Nanobody variants against the cyclase DnrD

How can a protein grip a surface made largely of acidic side chains, amides and exposed backbone, all of which already bond well with water? This site on aklanonic acid methyl ester cyclase DnrD, a bacterial enzyme, poses that problem, since polar groups buried by a binder need new partners.

The target sequence is: MLKLLFLLRIAMSPEQNKAIALKFYEIFDQQDTEKGRELISADIIAQGLDVVPVEGIDAVMAYGAMMFSAFPDGRHVLGEVIAEGDKVFTRGTFSGTHQGELMGMPASGKSVNFSVVHIDRIVDGKVVEHWGQGDTLTMMKQLGIIFFPGPKLILRMLRRFVLG

The starting nanobody is: EVQLVESGGGLVQAGGSLRLSCAASGFTVSTNYAGWYRQAPGKQRVVVASIQFKGRTFYPDSVKGRFTISRDNAKNTVYLQMNSLKPEDTAVYYCAKKSDSVTEGLHWGQGTQVTVSS

Computed backbone of the complex, before any changes:
């Protein structure tokens, strides 16, 4: 009886996992580090934020602080939420205006609005793993970054037109 | 319920000044991001001033030195002082804060019209 009640107490439904994942993004967008420590594992692993995984809650919140320094009005709007097992998929947008330095670029005041997708793993009511990807090409274009083909690609394109 | 109510707009001659007010209820301005945005006819809404809860401010180059954002925590109100106004400053001005929910974008006020005549 007591062991079964204990096990039932730690079992989370998909609906509970969805709520935890959405709350994670609310906390992240608000930069609420105290609420964050209640909902996010101290040993969280986050992927897709940097070239290498970001490890630990302090590092994840520091990454957020850097992002929201550039986009202080930035936030997620997540319209699609799907849970299966201990994982929650979210899909939506991140939007904001460029009000601070970003990767060496001084603030431009330009607006961004780009698609984001995430998978979050929830264990015992806490986010323990995060994977995320955003449409950074669209973001960079919105910030006014221009992309050019490299010399080798240009030469291949020119050969195609000349040789038919 | 979060509410933001802008006031202080009107018609002013070029070179003049206006002070916009944003009265807030349902949240505390001292602990939140607050921004002033404007939308001219046919254009996108753009930020013209912001203040973070720790006091850091931002102004785009188009208004820097002419516009000043401030807040009065006792009145729970955010202000935008606009000096040396130009005809291109003509727009509807909105104040905004970040929503507490990931199902909505920013919370906006109703807006106040500013018209700068030449």
């Amino acid at each position: 009886m007591l062991k079964l009640l204990f096990l039932l107490r730690i079992a989370m439904s998909p609906e509970q996992n969805k709520a935890i994942a959405l709350k994670f993004y609310e906390i992240f967008d608000q930069q609420d580090t105290e609420k964050g420590r209640e909902l996010i594992s101290a040993d969280i692993i986050a992927q897709g934020l940097d070239v290498v995984p970001v490890e630990g809650i302090d590092a994840v919140m520091a990454y957020g602080a850097m992002m929201f320094s550039a986009f202080p009005d930035g936030r997620h709007v997540l319209g699609e939420v799907i849970a299966e097992g201990d994982k929650v998929f979210t899909r939506g947008t991140f939007s904001g205006t460029h009000q601070g330095e970003l990767m060496g670029m001084p603030a431009s005041g330009k607006s961004v609005n780009f698609s984001v997708v995430h998978i979050d793993r929830i264990v015992d009511g806490k986010v323990v793993e995060h994977w995320g990807q955003g449409d950074t090409l669209t973001m960079m274009k919105q910030l006014g970054i221009i992309f050019f083909p490299g010399p080798k690609l240009i030469l291949r394109m020119l050969r195609r037109f000349v040789l038919g | 319920e979060v509410q933001l109510v802008e006031s202080g707009g009107g018609l002013v001659q070029a070179g003049g000044s206006l002070r916009l007010s944003c009265a807030a209820s349902g949240f505390t301005v001292s602990t939140n991001y607050a921004g002033w945005y404007r939308q001219a006819p046919g254009k996108q809404r753009v930020v013209v001033a912001s203040i973070q809860f720790k006091g850091r401010t931002f102004y785009p180059d188009s208004v820097k030195g002419r516009f000043t954002i401030s807040r009065d925590n006792a009145k729970n109100t955010v202000y935008l002082q606009m000096n040396s106004l130009k005809p291109e400053d003509t727009a509807v001005y909105y104040c905004a804060k970040k929503s507490d929910s990931v199902t909505e974008g920013l919370h906006w006020g109703q807006g106040t019209q500013v018209t700068v005549s030449s």

Numbering runs sequentially along each chain and follows no antibody scheme. All structures here are computed, so every effect on binding is a prediction rather than a measurement. Each step mutates the working design, the best nanobody so far, and mutated residues are always the binder's.

1. What happens when Asn32 to Asp, Ser50 to Met and Gly105 to Tyr are combined? Ser50 in CDR2 hydrogen-bonds to target Gln99, while Asn32 in CDR1 grazes target Gln30 and Gly105 in CDR3 grazes target Arg75 and Val77. Predicted affinity is far lower, and the starting design stays. The variant has no reliable modeled placement. Methionine cannot replace serine's hydroxyl, but any of the three mutations could be responsible.

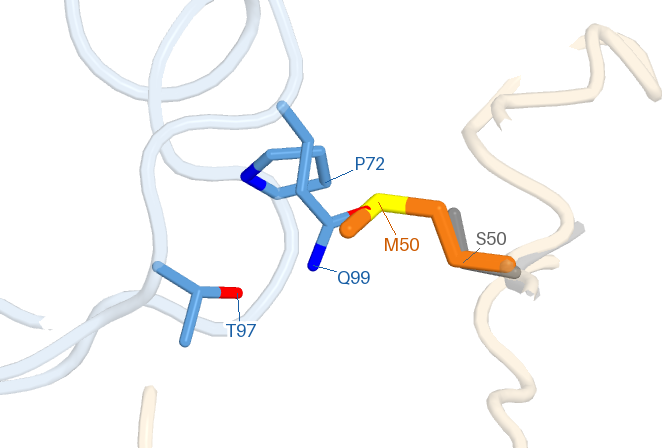
Ser50 to Met is overlaid on the earlier pose near target Pro72, Thr97 and Gln99, with the old side chain gray, the new one orange and target residues blue. Throughout, dashed lines are the polar contacts of just the one model drawn; some don't hold up in repeat predictions, and the text doesn't count them.

2. Tyr33 in CDR1 rests against target Pro72 and Asp73 and hydrogen-bonds to target Gln99, while Leu106 in CDR3 also meets Asp73. How do Tyr33 to Ser and Leu106 to Met fare? Predicted binding is greatly reduced, and both are dropped. No dependable complex emerges, plausibly because serine is too short to supply tyrosine's packing or reach its partner.

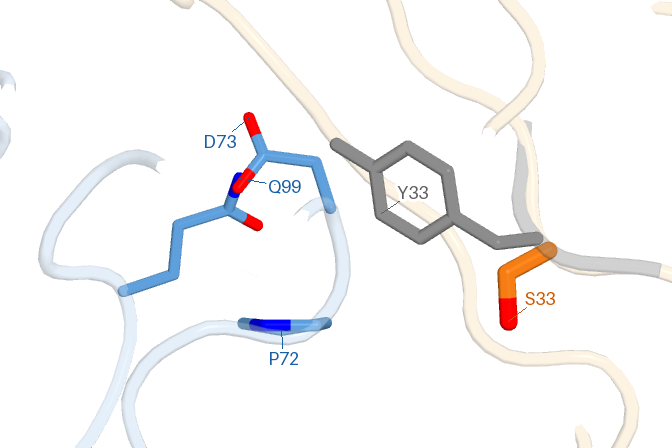
Tyr33 to Ser is overlaid on the earlier pose beside target Pro72, Asp73 and Gln99.

3. Asp100 in CDR3 only brushes target Glu26 and Gln30. What does Asp100 to Ser do? Predicted affinity is higher, and Ser100 joins the working design. Serine makes the same light contacts, while binder Asn32 gains a hydrogen bond to the backbone of target Gln30. The likely benefit is the removal of a negative charge near acidic Glu26.

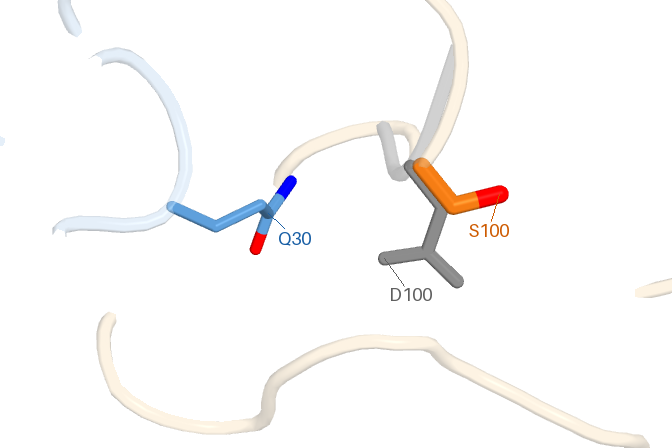
Asp100 to Ser is shown beside target Gln30.

4. In CDR3, Lys98 hydrogen-bonds to the backbone of target Asp29, Pro72 and Gly74 and lies against Asp73. The backbone of binder Ser99 bonds to target Gln30, and Gly105 skims target Arg75 and Val77. What follows from Lys98 to Ala, Ser99 to Ala and Gly105 to Val? The variant is far inferior by the score and is set aside. Its placement is uncertain. Losing lysine's bonds is a plausible cause, though this step does not isolate it.

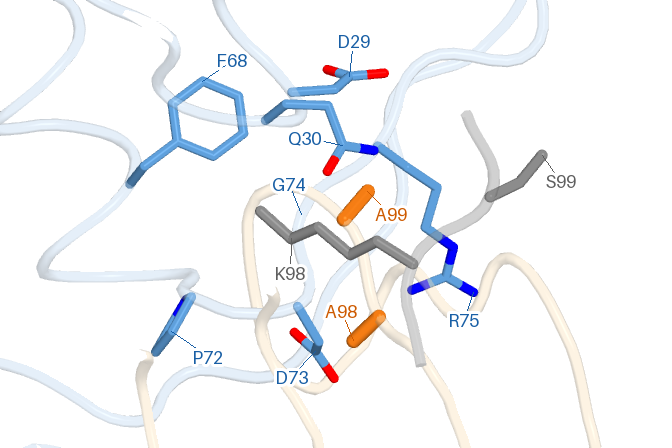
Lys98 to Ala and Ser99 to Ala are overlaid on the earlier pose near target Asp29, Gln30 and Gly74.

5. What about Ser50 to Thr, Lys98 to Asn and Leu106 to Tyr? Ser50 bonds to target Gln99, Lys98 holds the target backbone, and Leu106 now leans on target Arg75. Predicted affinity is much lower, so none is kept. The model finds no convincing arrangement. Asparagine can donate hydrogen bonds, but it lacks lysine's reach and charge, which may contribute.

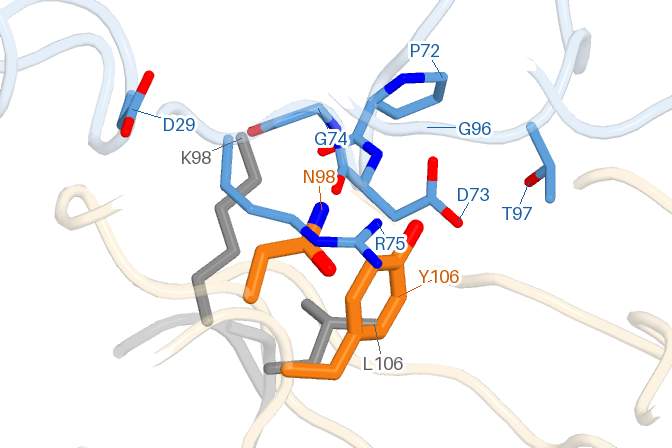
Lys98 to Asn and Leu106 to Tyr are overlaid on the earlier pose near target Asp29, Asp73 and Arg75.

6. How does Lys98 to Tyr fare alone, given lysine's bonds to target Asp29, Pro72 and Gly74? Predicted binding is sharply reduced, and lysine stays. No trustworthy complex is modeled, and here the loss belongs to a single mutation. A flexible chain with a positive tip probably serves these backbone carbonyls in a way that a rigid, neutral ring cannot.

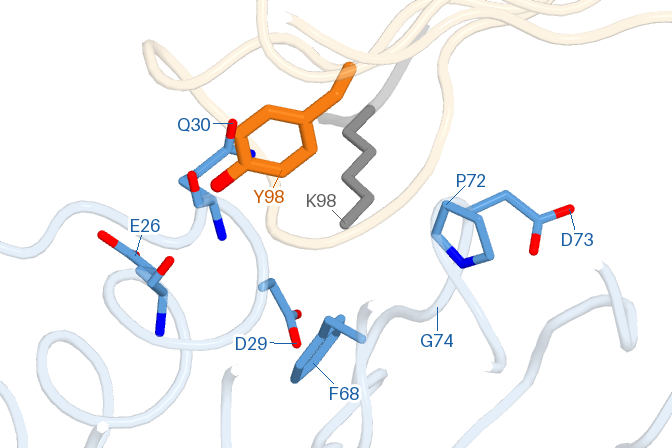
Lys98 to Tyr is overlaid on the earlier pose among target Asp29, Pro72, Asp73 and Gly74.

7. Phe58 in CDR2 covers target Gln99, Ala107 and Gly109. Val102 in CDR3 nestles against target Leu22, Tyr25, Glu26 and His76 and pairs backbones with Leu78, while binder Tyr33 meets target Pro72, Asp73 and Gln99. What comes of Tyr33 to His, Phe58 to Asn and Val102 to Trp? By the score the result is far inferior, and it is discarded. Its contacts cannot be assigned reliably. Lost aromatic packing and crowding at position 102 are both possible causes.

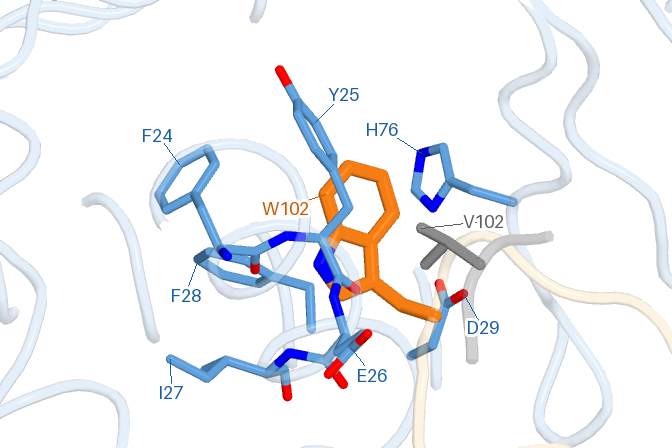
Val102 to Trp is overlaid on the earlier pose near target Tyr25, Glu26 and His76.

8. Asn32 hydrogen-bonds to the backbone of target Gln30. What is the effect of Asn32 to Gly? Predicted binding is essentially unchanged, and the working design keeps asparagine. Glycine makes no lasting target contact, which suggests that this bond adds little.

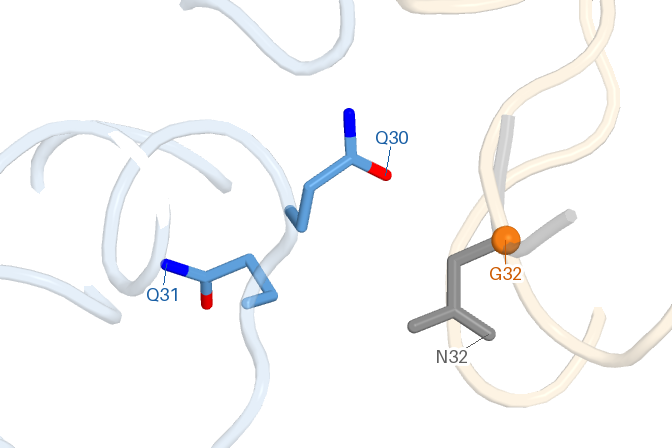
Asn32 to Gly is shown with target Gln30 and Gln31.

9. Arg56 in CDR2 bonds to the backbone of target Ser69 and Gln99 and to the Ser69 side chain, while Phe58 lies over target Gln99, Ala107 and Gly109. How do Arg56 to Asn and Phe58 to Trp compare? The pair is superior by the score, and both carry forward. Asn56 has no stable contact, and binder Asn32 loses its bond to target Gln30. Trp58, however, keeps the packing and adds a hydrogen bond to the backbone of target Gln99. Its ring NH, which phenylalanine lacks, may outweigh the losses.

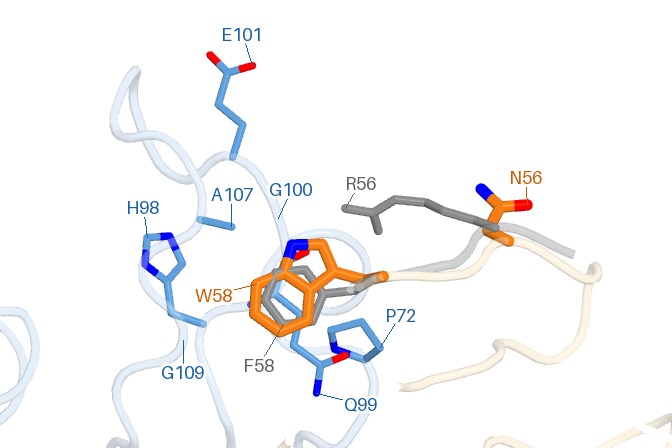
Phe58 to Trp and Arg56 to Asn are shown with target Gln99, Ala107 and Gly109.

10. With Trp58 both covering and bonding to target Gln99, and Lys98 bonding to target Asp29, Pro72 and Gly74, what do Trp58 to Phe and Lys98 to Arg bring? Predicted affinity is far lower, and neither is retained. The binder's position becomes uncertain. Since earlier designs accommodate Phe58, suspicion falls on arginine, whose broad, flat tip may fit poorly despite its positive charge.

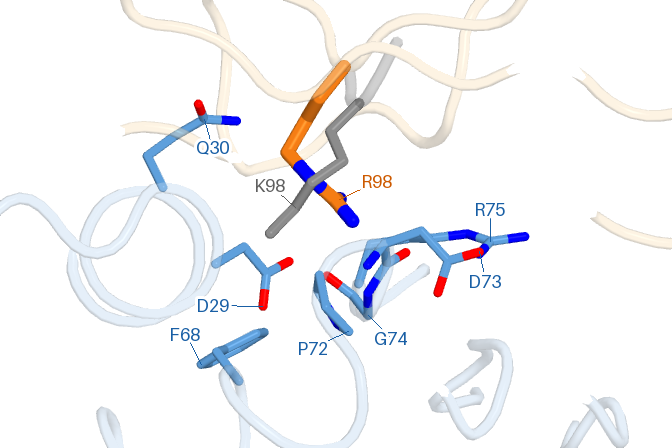
Lys98 to Arg is overlaid on the earlier pose among target Asp29, Pro72, Asp73 and Gly74.

11. Ala34 in CDR1 and Phe53 and Asn56 in CDR2 have no persistent target contacts. What results from Ala34 to Met, Phe53 to Ser and Asn56 to Arg? Predicted binding is improved, and all three enter the working design. Arg56 again bonds to the backbone of target Ser69 and Gln99, a likely source of the gain. Met34 and Ser53 do not engage the target, so contacts cannot explain any part they play.

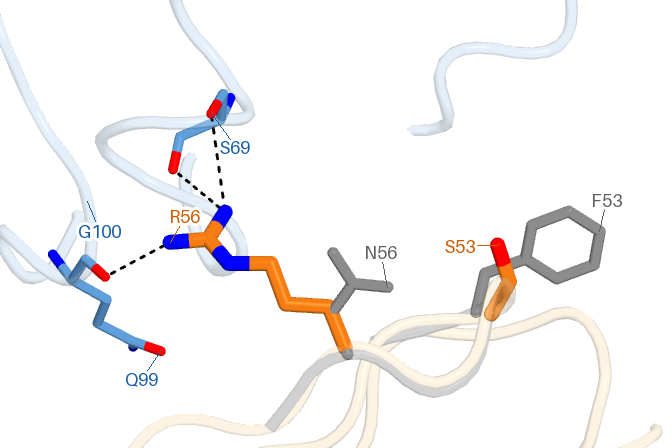
Asn56 to Arg and Phe53 to Ser are shown with target Ser69, Gln99 and Gly100.

12. Arg56 reaches the backbone of target Ser69 and Gln99, while Ser101 in CDR3 grazes target Glu26. Where do Arg56 to Gly and Ser101 to Ala lead? Predicted affinity is much lower, and both are dropped. Ala101 keeps the faint contact, but Gly56 makes no steady one. Lost arginine bonds may be only part of the cause, since the Asn56 design also lacks them, and glycine might additionally loosen CDR2.

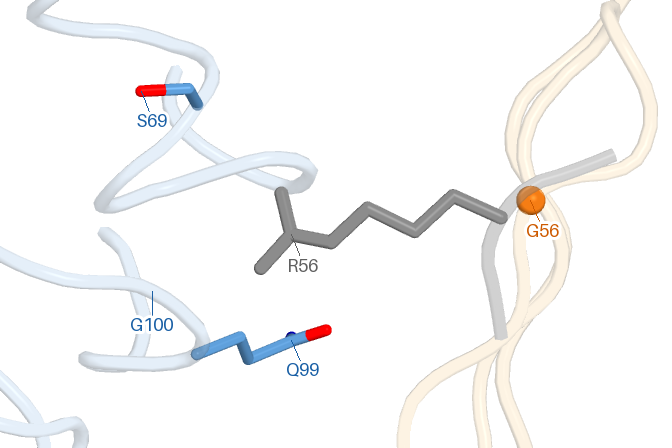
Arg56 to Gly is shown with target Ser69, Gln99 and Gly100.

13. Tyr33 and Ser50 both bond to target Gln99, and Lys98 bonds to the target backbone around Asp73. What happens with Tyr33 to Val, Ser50 to His and Lys98 to Met? Predicted binding is greatly reduced, leaving the working design as it is. No credible placement results. Methionine approaches lysine's length but cannot donate its hydrogen bonds, and valine has no hydroxyl, so several losses may combine.

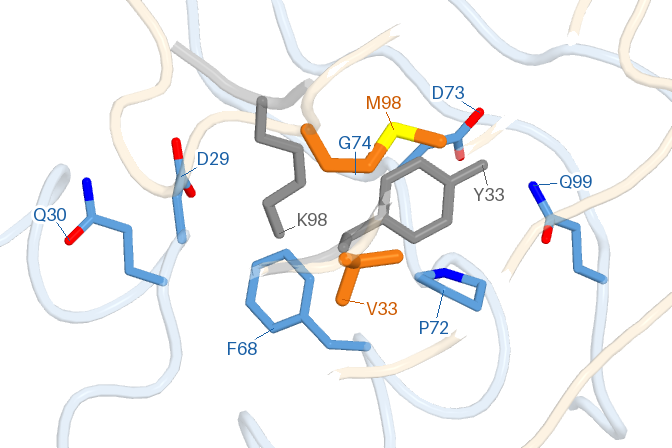
Lys98 to Met and Tyr33 to Val are overlaid on the earlier pose near target Asp29, Pro72, Asp73 and Gln99.

14. Met34 has no regular target partner, Thr103 in CDR3 brushes target Val77, and Leu106 rests on target Arg75. How do Met34 to Val, Thr103 to Tyr and Leu106 to Glu perform? This variant is far inferior by the score and is not kept. Glutamate could in principle pair with arginine, but without a reliable complex the contacts offer no explanation.

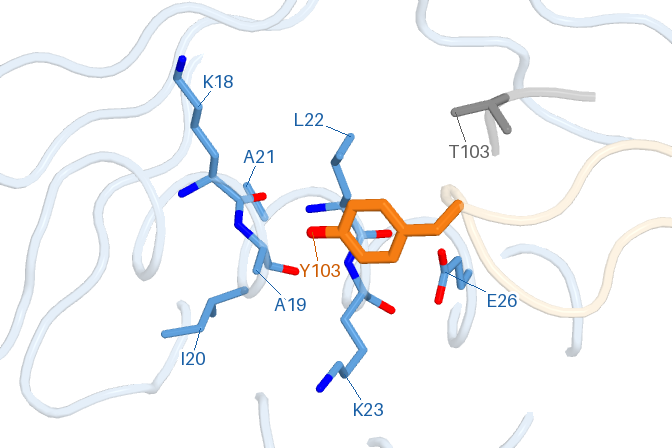
Thr103 to Tyr is overlaid on the earlier pose near target Leu22, Lys23 and Glu26.

15. Ser99 now only skims target Gln30, and Leu106 lies against target Arg75. What do Ser99 to Arg and Leu106 to Gly do? Predicted affinity is far lower, and neither carries forward. The modeled arrangement is doubtful. Glycine gives up leucine's packing, and bulky arginine could disturb the shape of CDR3.

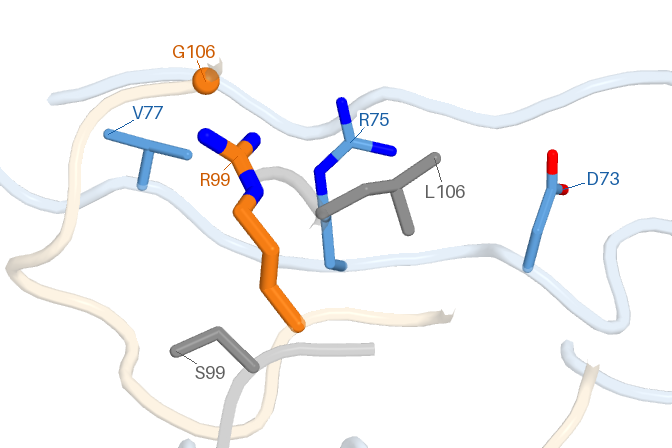
Ser99 to Arg and Leu106 to Gly are shown with target Asp73, Arg75 and Val77.

16. Ser100 lightly touches target Glu26 and Gln30, Ser101 grazes that same glutamate, and Val102 sits among target Leu22, Tyr25, Glu26, His76 and Leu78. What follows from Ser100 to Asp, Ser101 to Ile and Val102 to Tyr? Predicted binding is strongly reduced, and the set is rejected. No secure pose emerges. Aspartate restores the charge disfavored in step 3, and tyrosine may be too large for valine's niche.

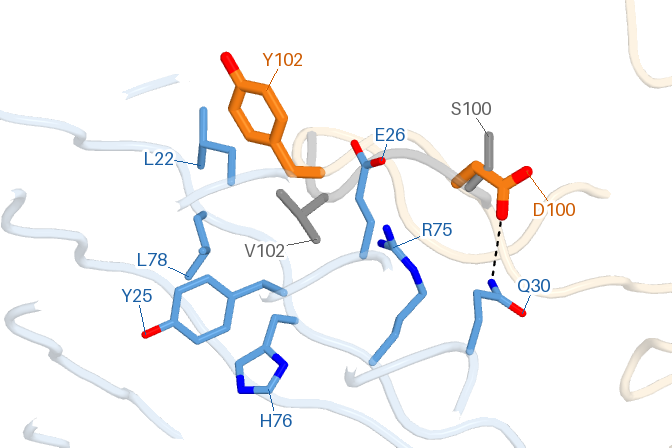
Val102 to Tyr and Ser100 to Asp are shown with target Leu22, Tyr25, Glu26 and Gln30.

17. Tyr33 and Ser50 each bond to target Gln99, while Val102 fills its niche and pairs backbones with target Leu78. How do Tyr33 to Phe, Ser50 to Leu and Val102 to Ile fare? By the score they are far inferior, and the working design stands. The variant cannot be placed with confidence. Removing both hydroxyls that serve target Gln99 is a plausible cause, though added bulk may also matter.

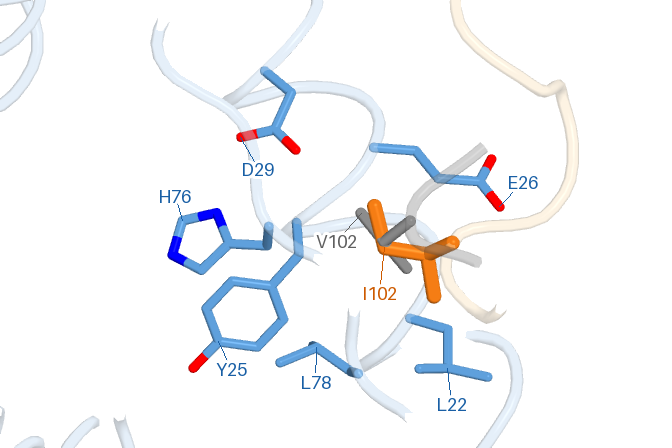
Val102 to Ile is shown with target Leu22, Tyr25, His76 and Leu78.

The best design overall comes from step 11: EVQLVESGGGLVQAGGSLRLSCAASGFTVSTNYMGWYRQAPGKQRVVVASIQSKGRTWYPDSVKGRFTISRDNAKNTVYLQMNSLKPEDTAVYYCAKKSSSVTEGLHWGQGTQVTVSS

It differs from the start by Ala34 to Met, Phe53 to Ser, Phe58 to Trp and Asp100 to Ser. Its predicted affinity is far higher, and its interface is modeled with moderate confidence.

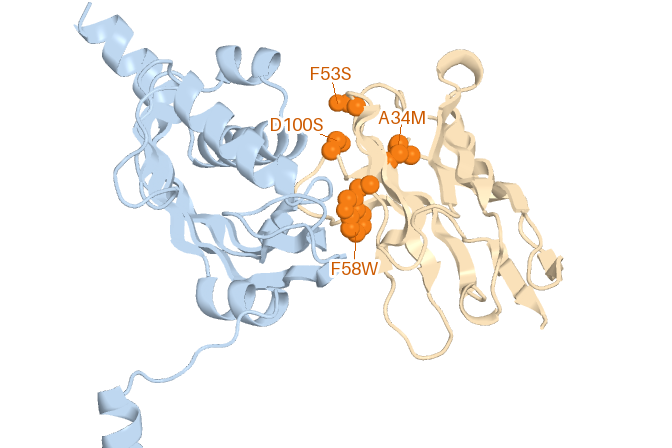
The whole final complex shows the target in pale blue and the binder in pale orange, with side chains that differ from the start as orange spheres.

The predictions favor a binder that offers hydrogen-bond donors to this target's exposed backbone. Lys98 has the clearest support, reaching target Asp29, Pro72 and Gly74, and every variant that replaces it fares far worse. Around target Gln99, the favored set is hydroxyls at Tyr33 and Ser50, a long donor at Arg56 and an aromatic donor at Trp58.

Compact Val102 packs beside target Tyr25 and pairs backbones with target Leu78, while Leu106 lays a nonpolar side chain on target Arg75. Binder Tyr37, Val47 and Gln52 contact target Asp73, Thr97 and Pro72 respectively, but remain untested.

The predictions disfavor a negative charge at binder position 100. Less certainly, because the mutations come in groups, they also argue against larger side chains at 50 and 102, glycine at 56, and replacing Tyr33 or Leu106.